Mutations in a nanobody directed at a GAF domain-containing protein from Oscillatoriales

Target sequence: MSGDRLQTIVNRLTERLKRDVLIEKSLYDIREVVQSDRAVLYYFYRQWQGRVTCEMLSAIELSILGSTGPDECFNDEYAALYEAGRVRAITDIETEPIHQCHRLFLRSLKVRANLVVPILTKKGLWGLLVAHQCSGPRTWLRSDIEFMQQQADNIAMSPTVQDS

Starting nanobody sequence: QVQLVESGGGLVQPGGSLRLSCAASGFTSDDYQYYWVRQAPGKGPEWLSHMALGSSYTKYTDSVKGRFTISRDNAKNTLYLQMNSLKPDDTAVYYCVAENYYAPDNMYWGQGTQVTVSS

A model of the two together, with the target as the first chain:
């Protein structure tokens, strides 16, 4: 598939995802319940190349819509963990011993704390559902994690996600 | 210090069942997520299933979905993997793994238990 054709397909899917009422409600509910600075939907358009396709924010200047990732240190082993169901609940990217390339990537997005759950379909790891705290470190509660996992399962059932 | 010890492996015929156990000690329960992982000869590790402690959320890789079930008995501090409809391709060393949600990639591995499915 040519680069121009792939970009057109991804752009059209992004517009459909933005209009999906289930996705919109899920991101809104994350912001209300978890009260993170961002709730974002990361769609993998190629094996381990993703884009932020949807977001809900505490302030408009925090927008990262259309940002690409993950960084180069996201590898097949990390992907396999998320395909298995891994959750990451980083309290502070500056103090936790994480890969430096991952720290630099998150820092470039102004992230201090990062909660990541996978969005899993029959096709495997479709994307990531992510909550960011940008204002400072944040301890994620077990209830935050469970709520995010439930929202990821809801999003995975969306016709837009199932068809993509 | 967290320690994990697997047991319950063995030789079984195709179509048979086994239940693996993973006894955990030194364990603080609520901050960890759990996996069963297997490694067949000459292959890399395959992450089979995931469980959050105290949650109904469980996830499985497609190769075992519908045949394997992960569970936990909190009173005994023990994880289980129920394996049904076993196939020769399921032959591997099986490990249980614990990972803290909040800590970096610091995983605690059991020593493994051998499962052999002979046709």
């Amino acid at each position: 598939m040519s680069g121009d054709r792939l970009q057109t397909i991804v752009n059209r899917l992004t517009e459909r995802l933005k209009r999906d009422v289930l996705i919109e409600k899920s991101l809104y509910d994350i912001r209300e319940v978890v009260q993170s600075d961002r709730a974002v939907l990361y769609y993998f358009y190629r094996q381990w190349q993703g884009r932020v396709t949807c977001e809900m924010l505490s302030a408009i200047e925090l927008s990262i819509l259309g940002s690409t990732g993950p960084d180069e240190c996201f590898n097949d082993e990390y992907a396999a963990l998320y395909e298995a169901g891994r959750v990451r609940a980083i309290t502070d990217i500056e103090t936790e011993p994480i890969h430096q390339c991952h720290r630099l990537f998150l820092r470039s997005l102004k992230v201090r704390a990062n909660l990541v759950v996978p969005i899993l379909t029959k096709k495997g790891l479709w994307g990531l559902l992510v909550a960011h705290q940008c204002s400072g470190p944040r301890t994620w509660l077990r209830s935050d994690i469970e709520f995010m996992q439930q929202q990821a399962d809801n999003i995975a059932m969306s016709p837009t996600v199932q068809d993509s | 210090q967290v320690q994990l010890v697997e047991s319950g492996g063995g030789l079984v015929q195709p179509g048979g069942s086994l239940r693996l156990s993973c006894a955990a000690s030194g364990f603080t329960s609520d901050d960890y997520q759990y996996y069963w992982v297997r490694q067949a000869p000459g292959k890399g590790p395959e992450w089979l299933s995931h469980m959050a402690l105290g949650s109904s959320y469980t996830k499985y890789t497609d190769s075992v979905k519908g045949r394997f079930t992960i569970s936990r008995d909190n009173a005994k501090n023990t994880l289980y993997l129920q394996m049904n409809s076993l196939k020769p391709d399921d032959t591997a060393v099986y490990y249980c793994v614990a990972e803290n949600y909040y800590a970096p990639d610091n995983m605690y591995w059991g020593q493994g238990t051998q499962v052999t499915v002979s046709s």

The site comprised a target segment around Leu81, Arg86 and Val87, faced mainly by the binder's CDR1 and CDR3, and a helix running from Arg142 to Asp153, faced largely by CDR2. Residues were numbered sequentially along each chain, not by an antibody scheme. All structures and binding effects were model predictions, and experiments might show otherwise. Each candidate was compared with the parent sequence, the most favorable design at that point.

With leucine in place of Tyr101 in CDR3, the binder's predicted hold on the target tightened. Leucine kept the backbone hydrogen bond with target Ala89 and the contact with Val87, but no longer reached Ile145. These contacts did not explain the gain. The candidate became the parent sequence.

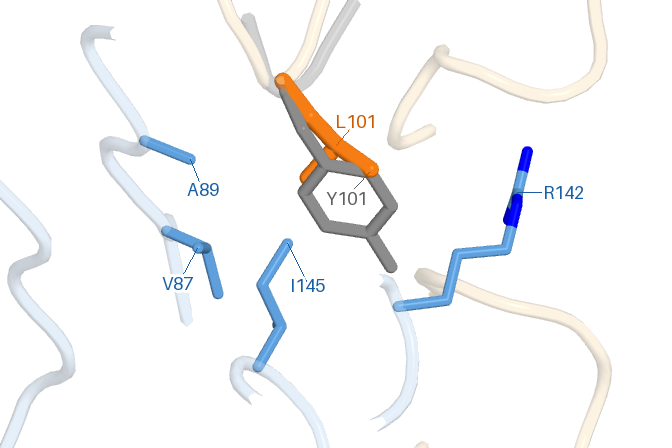
Leucine (orange) in place of Tyr101 (gray), with target Val87, Ala89, Arg142 and Ile145 (blue). In every panel, a dashed line is a polar contact in that particular model; only those that persist from model to model count as bonds in the text.

The predicted outcome of threonine in place of Asp31, isoleucine in place of Leu53 and proline in place of Glu99 was a large loss of binding. The complex could not be modelled reliably. In the parent, Asp31 had no stable partner, Leu53 lay against target Arg142 and Ile145, and Glu99 formed a salt bridge with target Arg86. Losing that charge pair was a plausible cause, although no mutation was isolated.

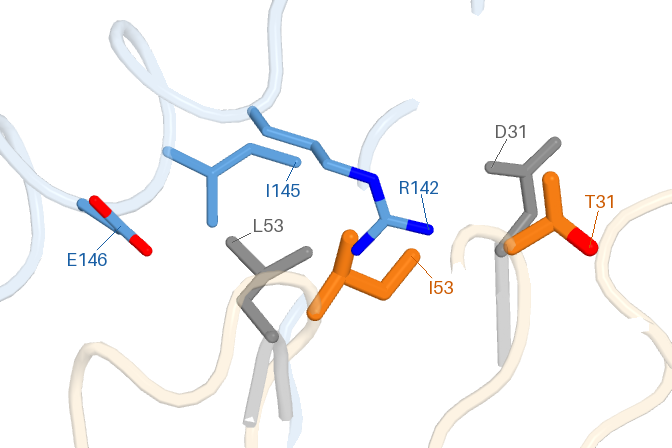
Isoleucine in place of Leu53 and threonine in place of Asp31, overlaid on the parent's pose, with target Arg142, Ile145 and Glu146.

The binder was next given isoleucine in place of Ala52 and phenylalanine in place of Leu101, and enhanced binding was predicted. In CDR2, Ile52 reached target Val87, where alanine had made no lasting contact. Phe101 retained leucine's interactions and added target Arg142 and Ile145. Fuller coverage of this largely nonpolar patch probably helped, and both mutations were carried forward.

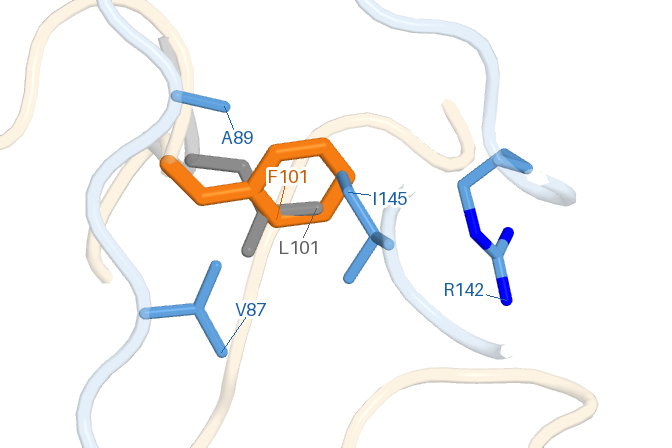
Phenylalanine in place of Leu101, with target Val87, Ala89, Arg142 and Ile145.

The candidate with serine in place of Ile52 showed a loss in computed affinity. Serine gave up target Val87 and only grazed Arg142 and Gln149, while some CDR3 contacts with the target's Pro97 to His99 loop disappeared. Like the earlier alanine, it seemed too small to cover the valine.

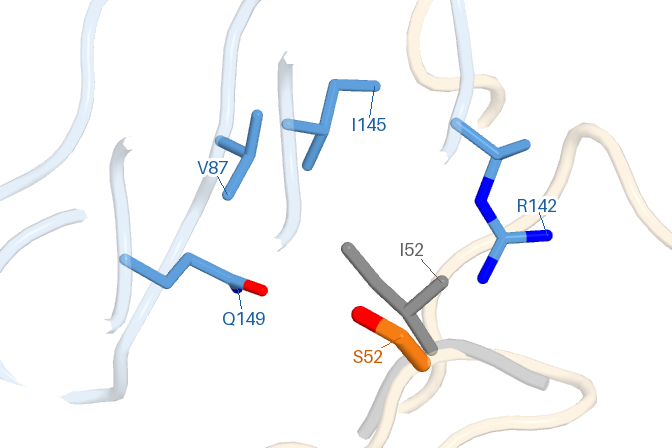
Serine in place of Ile52, with target Val87, Arg142, Ile145 and Gln149.

Substituting glutamate in place of Asp105 in CDR3 was about neutral for predicted affinity. Despite keeping the charge, the longer side chain lost the salt bridges to target Arg86 and Arg88 and rested against Pro97 and His99. Those bridges appeared to contribute little net binding, and the parent was retained.

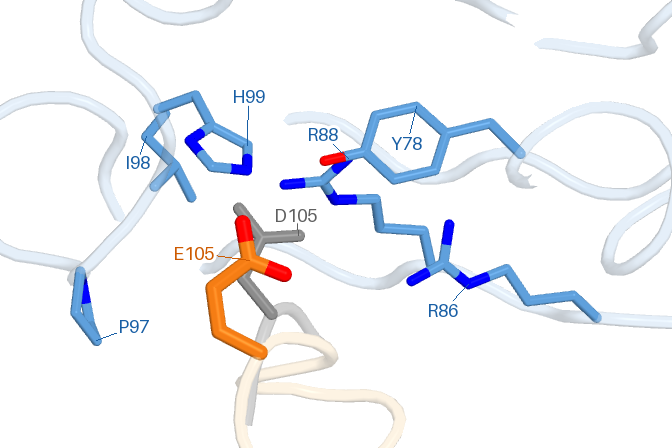
Glutamate in place of Asp105, with target Tyr78, Arg86, Arg88 and Pro97 to His99.

With glycine in place of Leu53, asparagine in place of Ser55 and leucine in place of Met107, the modelled hold on the target tightened. Serine had only skimmed the target helix, whereas Asn55 lay against Glu146 and hydrogen-bonded to Gln149. Gly53 preserved a backbone hydrogen bond to target Arg142, and Leu107 met target Leu81 as methionine had. The amide's reach to a polar surface was a possible explanation, but was not tested alone. All three mutations entered the parent sequence.

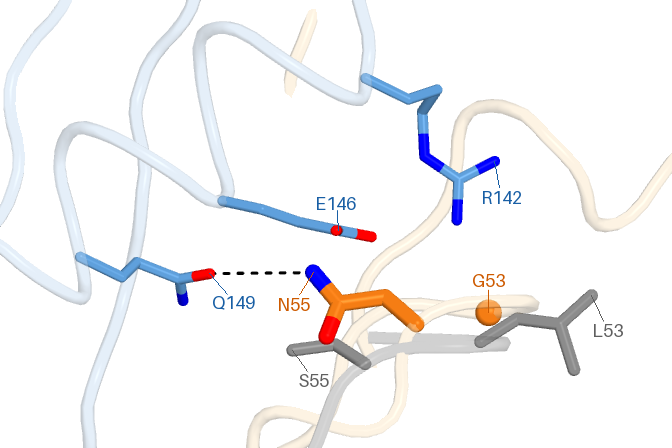
Asparagine in place of Ser55 and glycine in place of Leu53, with target Arg142, Glu146 and Gln149.

The computed outcome of threonine in place of Asp105 and serine in place of Leu107 was a loss of binding. Neither new residue engaged the target consistently. Aspartate's bonds to target Tyr78, Arg86 and Arg88 vanished, as did leucine's contact with Leu81, and binder Pro104 left target Ile90. The combined loss may have loosened this end of CDR3.

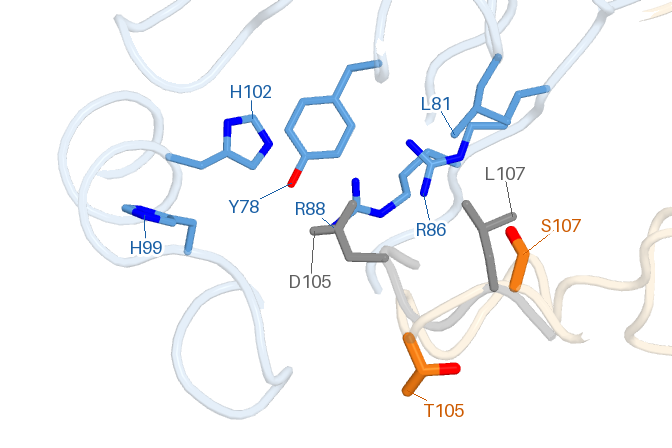
Threonine in place of Asp105 and serine in place of Leu107, with target Tyr78, Leu81, Arg86 and Arg88.

Changing the binder to carry arginine in place of Tyr57 and glutamine in place of Leu107 had no net effect on predicted binding. In CDR2, tyrosine had lain along target Gln149, Gln150 and Asp153, hydrogen-bonding to each. Arginine kept contact with Gln149 and formed a salt bridge with Asp153, but binder Lys59 lost its own bridge there, suggesting a simple exchange of partners. Gln107 only brushed target Leu81 and Arg86. Neither mutation was kept.

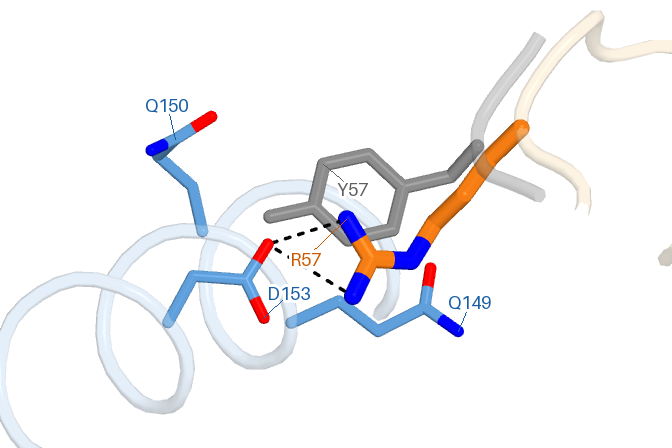
Arginine in place of Tyr57, with target Gln149, Gln150 and Asp153.

The candidate with asparagine in place of Tyr57 and phenylalanine in place of Pro104 showed essentially no change in modelled affinity. Asn57 engaged only target Gln149, while Phe104 in CDR3 extended proline's contacts with target Arg88 and Ile90 to Ile98 and His102. A gain may have offset a loss, or both may have mattered little. The parent stood.

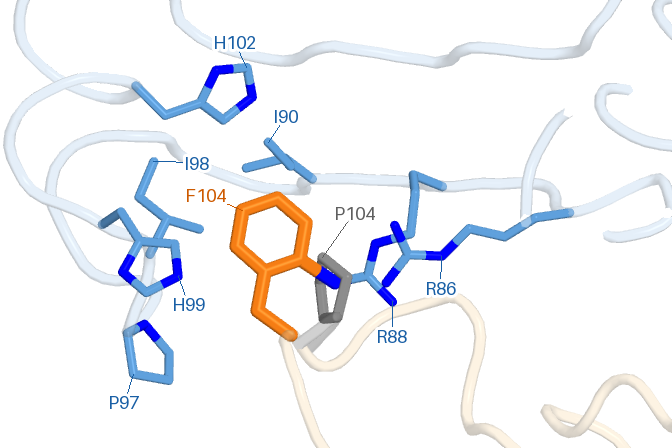
Phenylalanine in place of Pro104, with target Arg88, Ile90, Ile98 and His102.

Introducing glycine in place of Asp105 and arginine in place of Asn106 was about neutral for predicted affinity. Glycine shed the bonds to target Tyr78, Arg86 and Arg88, and position 106 found no stable partner before or after. Asp105 again looked dispensable, which hinted that Ser107 had contributed to the earlier loss with Thr105. The pair was not adopted.

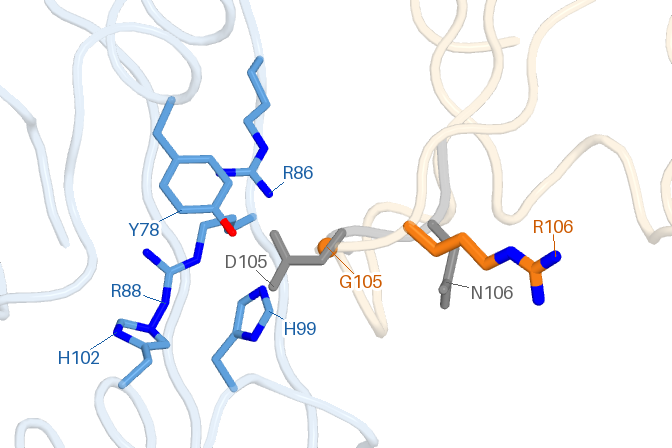
Glycine in place of Asp105 and arginine in place of Asn106, with target Tyr78, Arg86 and Arg88.

With glutamine in place of Asp30, leucine in place of Tyr57 and aspartate in place of Pro104, the predicted hold was essentially unchanged. Position 30 in CDR1 still bonded to target Arg142 through its backbone, which requires no particular side chain. Leu57 lay against target Glu146 and Gln149 without tyrosine's hydrogen bonds, and Asp104 traded target Arg88 and Ile90 for Pro97. These positions appeared tolerant, and the parent was kept.

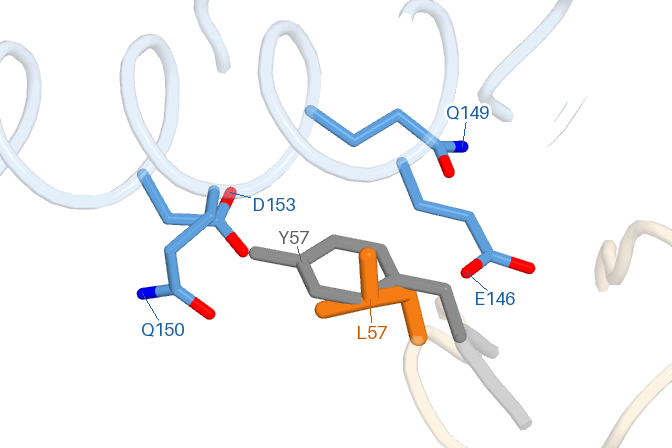
Leucine in place of Tyr57, with target Glu146, Gln149, Gln150 and Asp153.

The predicted outcome of asparagine in place of Glu99 in CDR3 was a large loss of binding. Glutamate had rested against target Arg86 and paired with its charge, whereas the shorter, neutral asparagine made no lasting contact. Binder Tyr35 also lost target Leu81, and binder Asn55 its hydrogen bond to target Gln149, suggesting that the salt bridge steadied the wider interface.

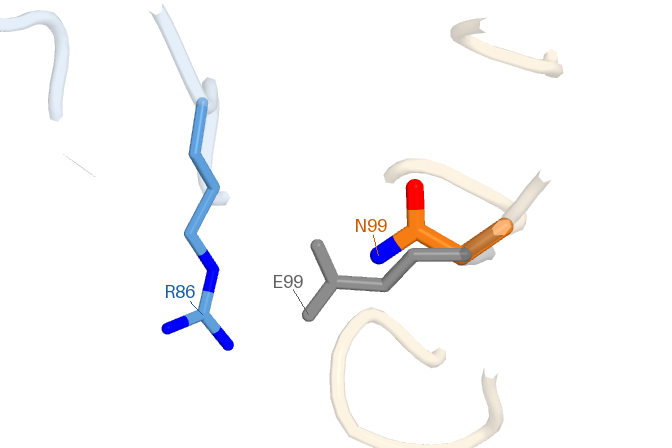
Asparagine in place of Glu99, with target Arg86.

The binder was changed by leucine in place of His50 and glutamate in place of Gly53, both in CDR2, and impaired binding was predicted. Leucine still touched target Gly85 but lost histidine's hydrogen bond to that backbone and its contact with Ala84. Glu53 kept the backbone bond to target Arg142, which gained a salt bridge from binder Asp31. Removal of histidine's polar ring was the likelier cause, although it was not isolated.

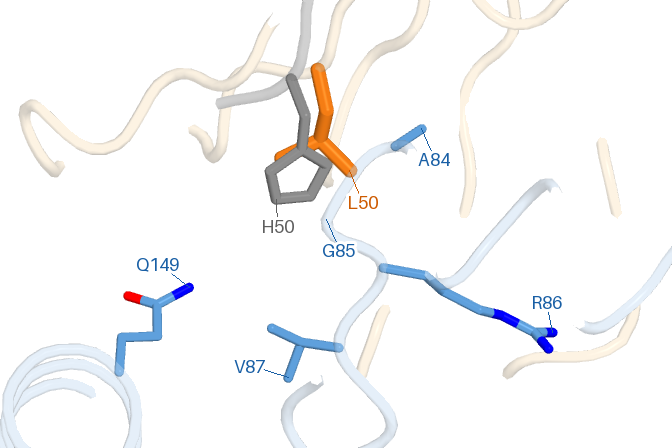
Leucine in place of His50, with target Ala84 to Val87 and Gln149.

The candidate with isoleucine in place of Glu99 showed a large loss in computed affinity, and no dependable binding arrangement emerged. A branched hydrocarbon could not replace the salt bridge to target Arg86, and presumably left that charge poorly compensated.

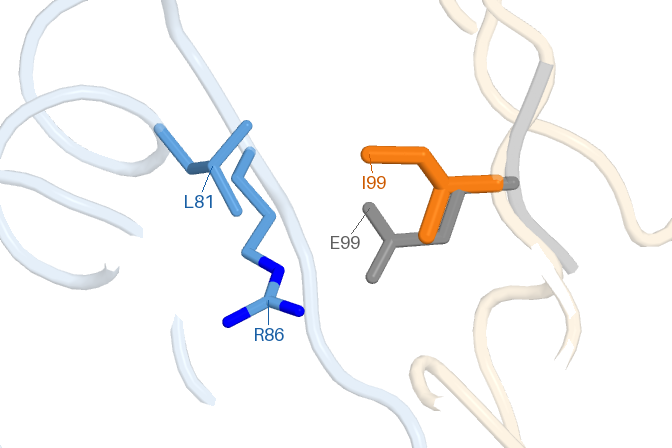
Isoleucine in place of Glu99, overlaid on the parent's pose, with target Leu81 and Arg86.

Substituting threonine in place of Gly54 and glycine in place of Ala103 was about neutral for predicted affinity. Thr54 hydrogen-bonded to target Arg142, which glycine had scarcely reached. Gly103 exchanged contact with target Pro97 for a backbone bond to Arg88, while binder Pro104 shifted from target Arg88 and Ile90 to Pro97. The new bonds brought no evident benefit, and neither mutation was retained.

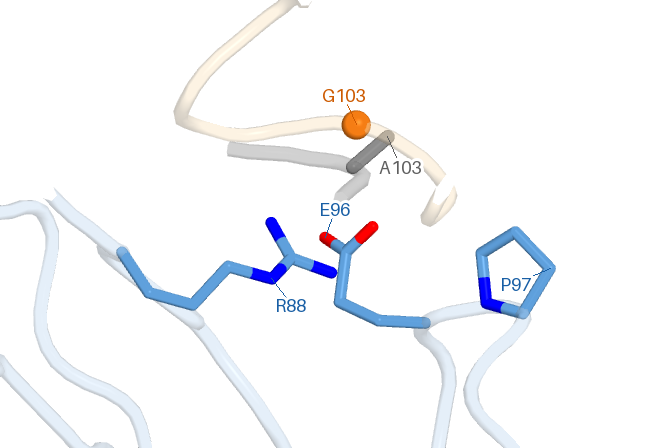
Glycine in place of Ala103, with target Arg88, Glu96 and Pro97.

With leucine in place of Tyr35 in CDR1, the predicted hold loosened sharply, and the binder could not be placed with confidence. Tyrosine had spanned target Leu81, Ala84 and Arg86. Its broad ring probably covered the nonpolar residues and supported the arginine in a way that leucine could not.

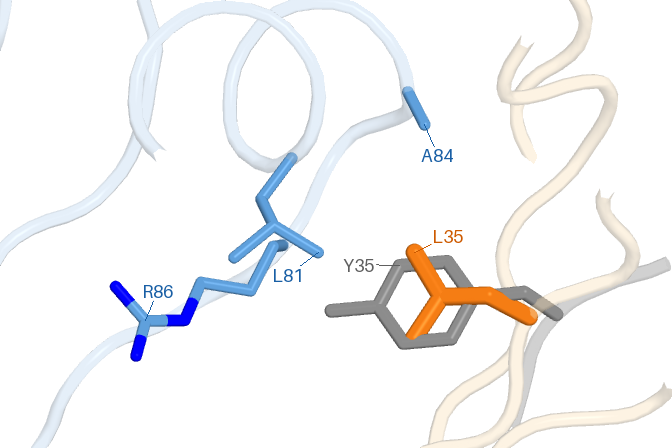
Leucine in place of Tyr35, with target Leu81, Ala84 and Arg86.

The computed outcome of glutamine in place of Glu99 was a large loss of binding, with no reliable model of the complex. Glutamine nearly matches glutamate in size and shape but is uncharged. This pointed to the negative charge facing target Arg86 as the feature missing from every replacement at this position.

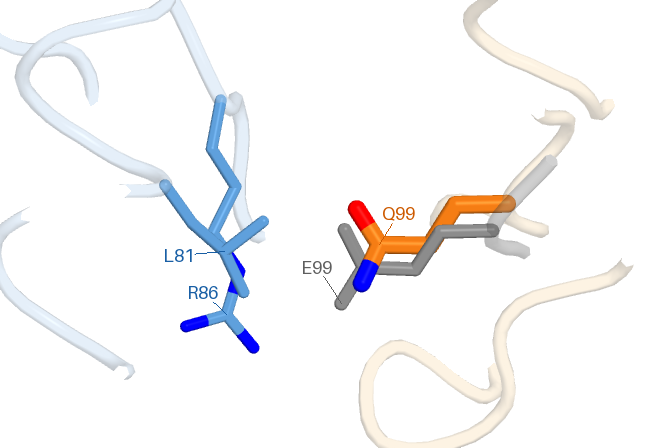
Glutamine in place of Glu99, with target Leu81 and Arg86.

Changing the binder to carry tyrosine in place of Gly53 and valine in place of Phe101 had no net effect on predicted binding. Both positions kept their backbone hydrogen bonds, to target Arg142 and Ala89 respectively. Valine lost the ring's contacts with target Arg142 and Ile145, but binder Tyr102 moved against Ile145, perhaps compensating. The parent was retained.

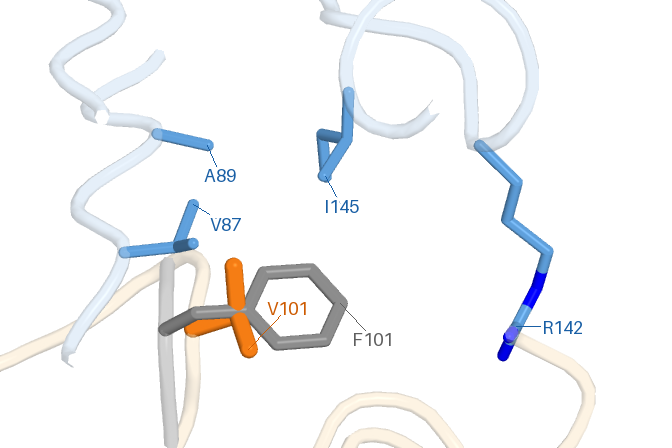
Valine in place of Phe101, with target Val87, Ala89, Arg142 and Ile145.

The best design overall carried Ile52, Gly53, Asn55, Phe101 and Leu107. It was predicted to bind far better than the starting nanobody, with a confidently modelled interface.

Final sequence: QVQLVESGGGLVQPGGSLRLSCAASGFTSDDYQYYWVRQAPGKGPEWLSHMIGGNSYTKYTDSVKGRFTISRDNAKNTLYLQMNSLKPDDTAVYYCVAENFYAPDNLYWGQGTQVTVSS

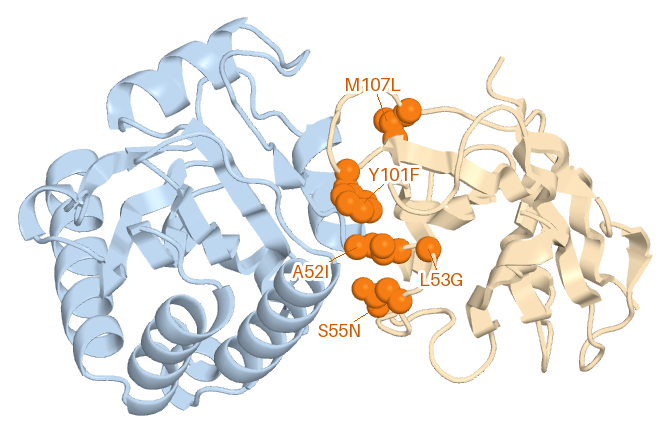
The final complex, with the target pale blue, the binder pale orange and side chains that differ from the start as orange spheres.

The predictions most strongly favored a binder that met target Arg86 with glutamate at position 99 and covered Leu81, Ala84 and Arg86 with tyrosine at position 35. They also favored a bulky nonpolar residue at 52 against target Val87. Evidence from combined mutations gave weaker support to histidine at 50 for the target's Gly85 backbone, asparagine at 55 for Gln149 and leucine at 107 for Leu81.

Binder positions 30, 53 and 101 made backbone hydrogen bonds that survived varied side chains, with nonpolar residues favored at 101. Positions 57, 104 and 105 accepted diverse replacements despite their contacts. The changes to avoid, according to the predictions, were an uncharged residue at 99, leucine at 35, a small residue at 52, and threonine at 105 together with serine at 107.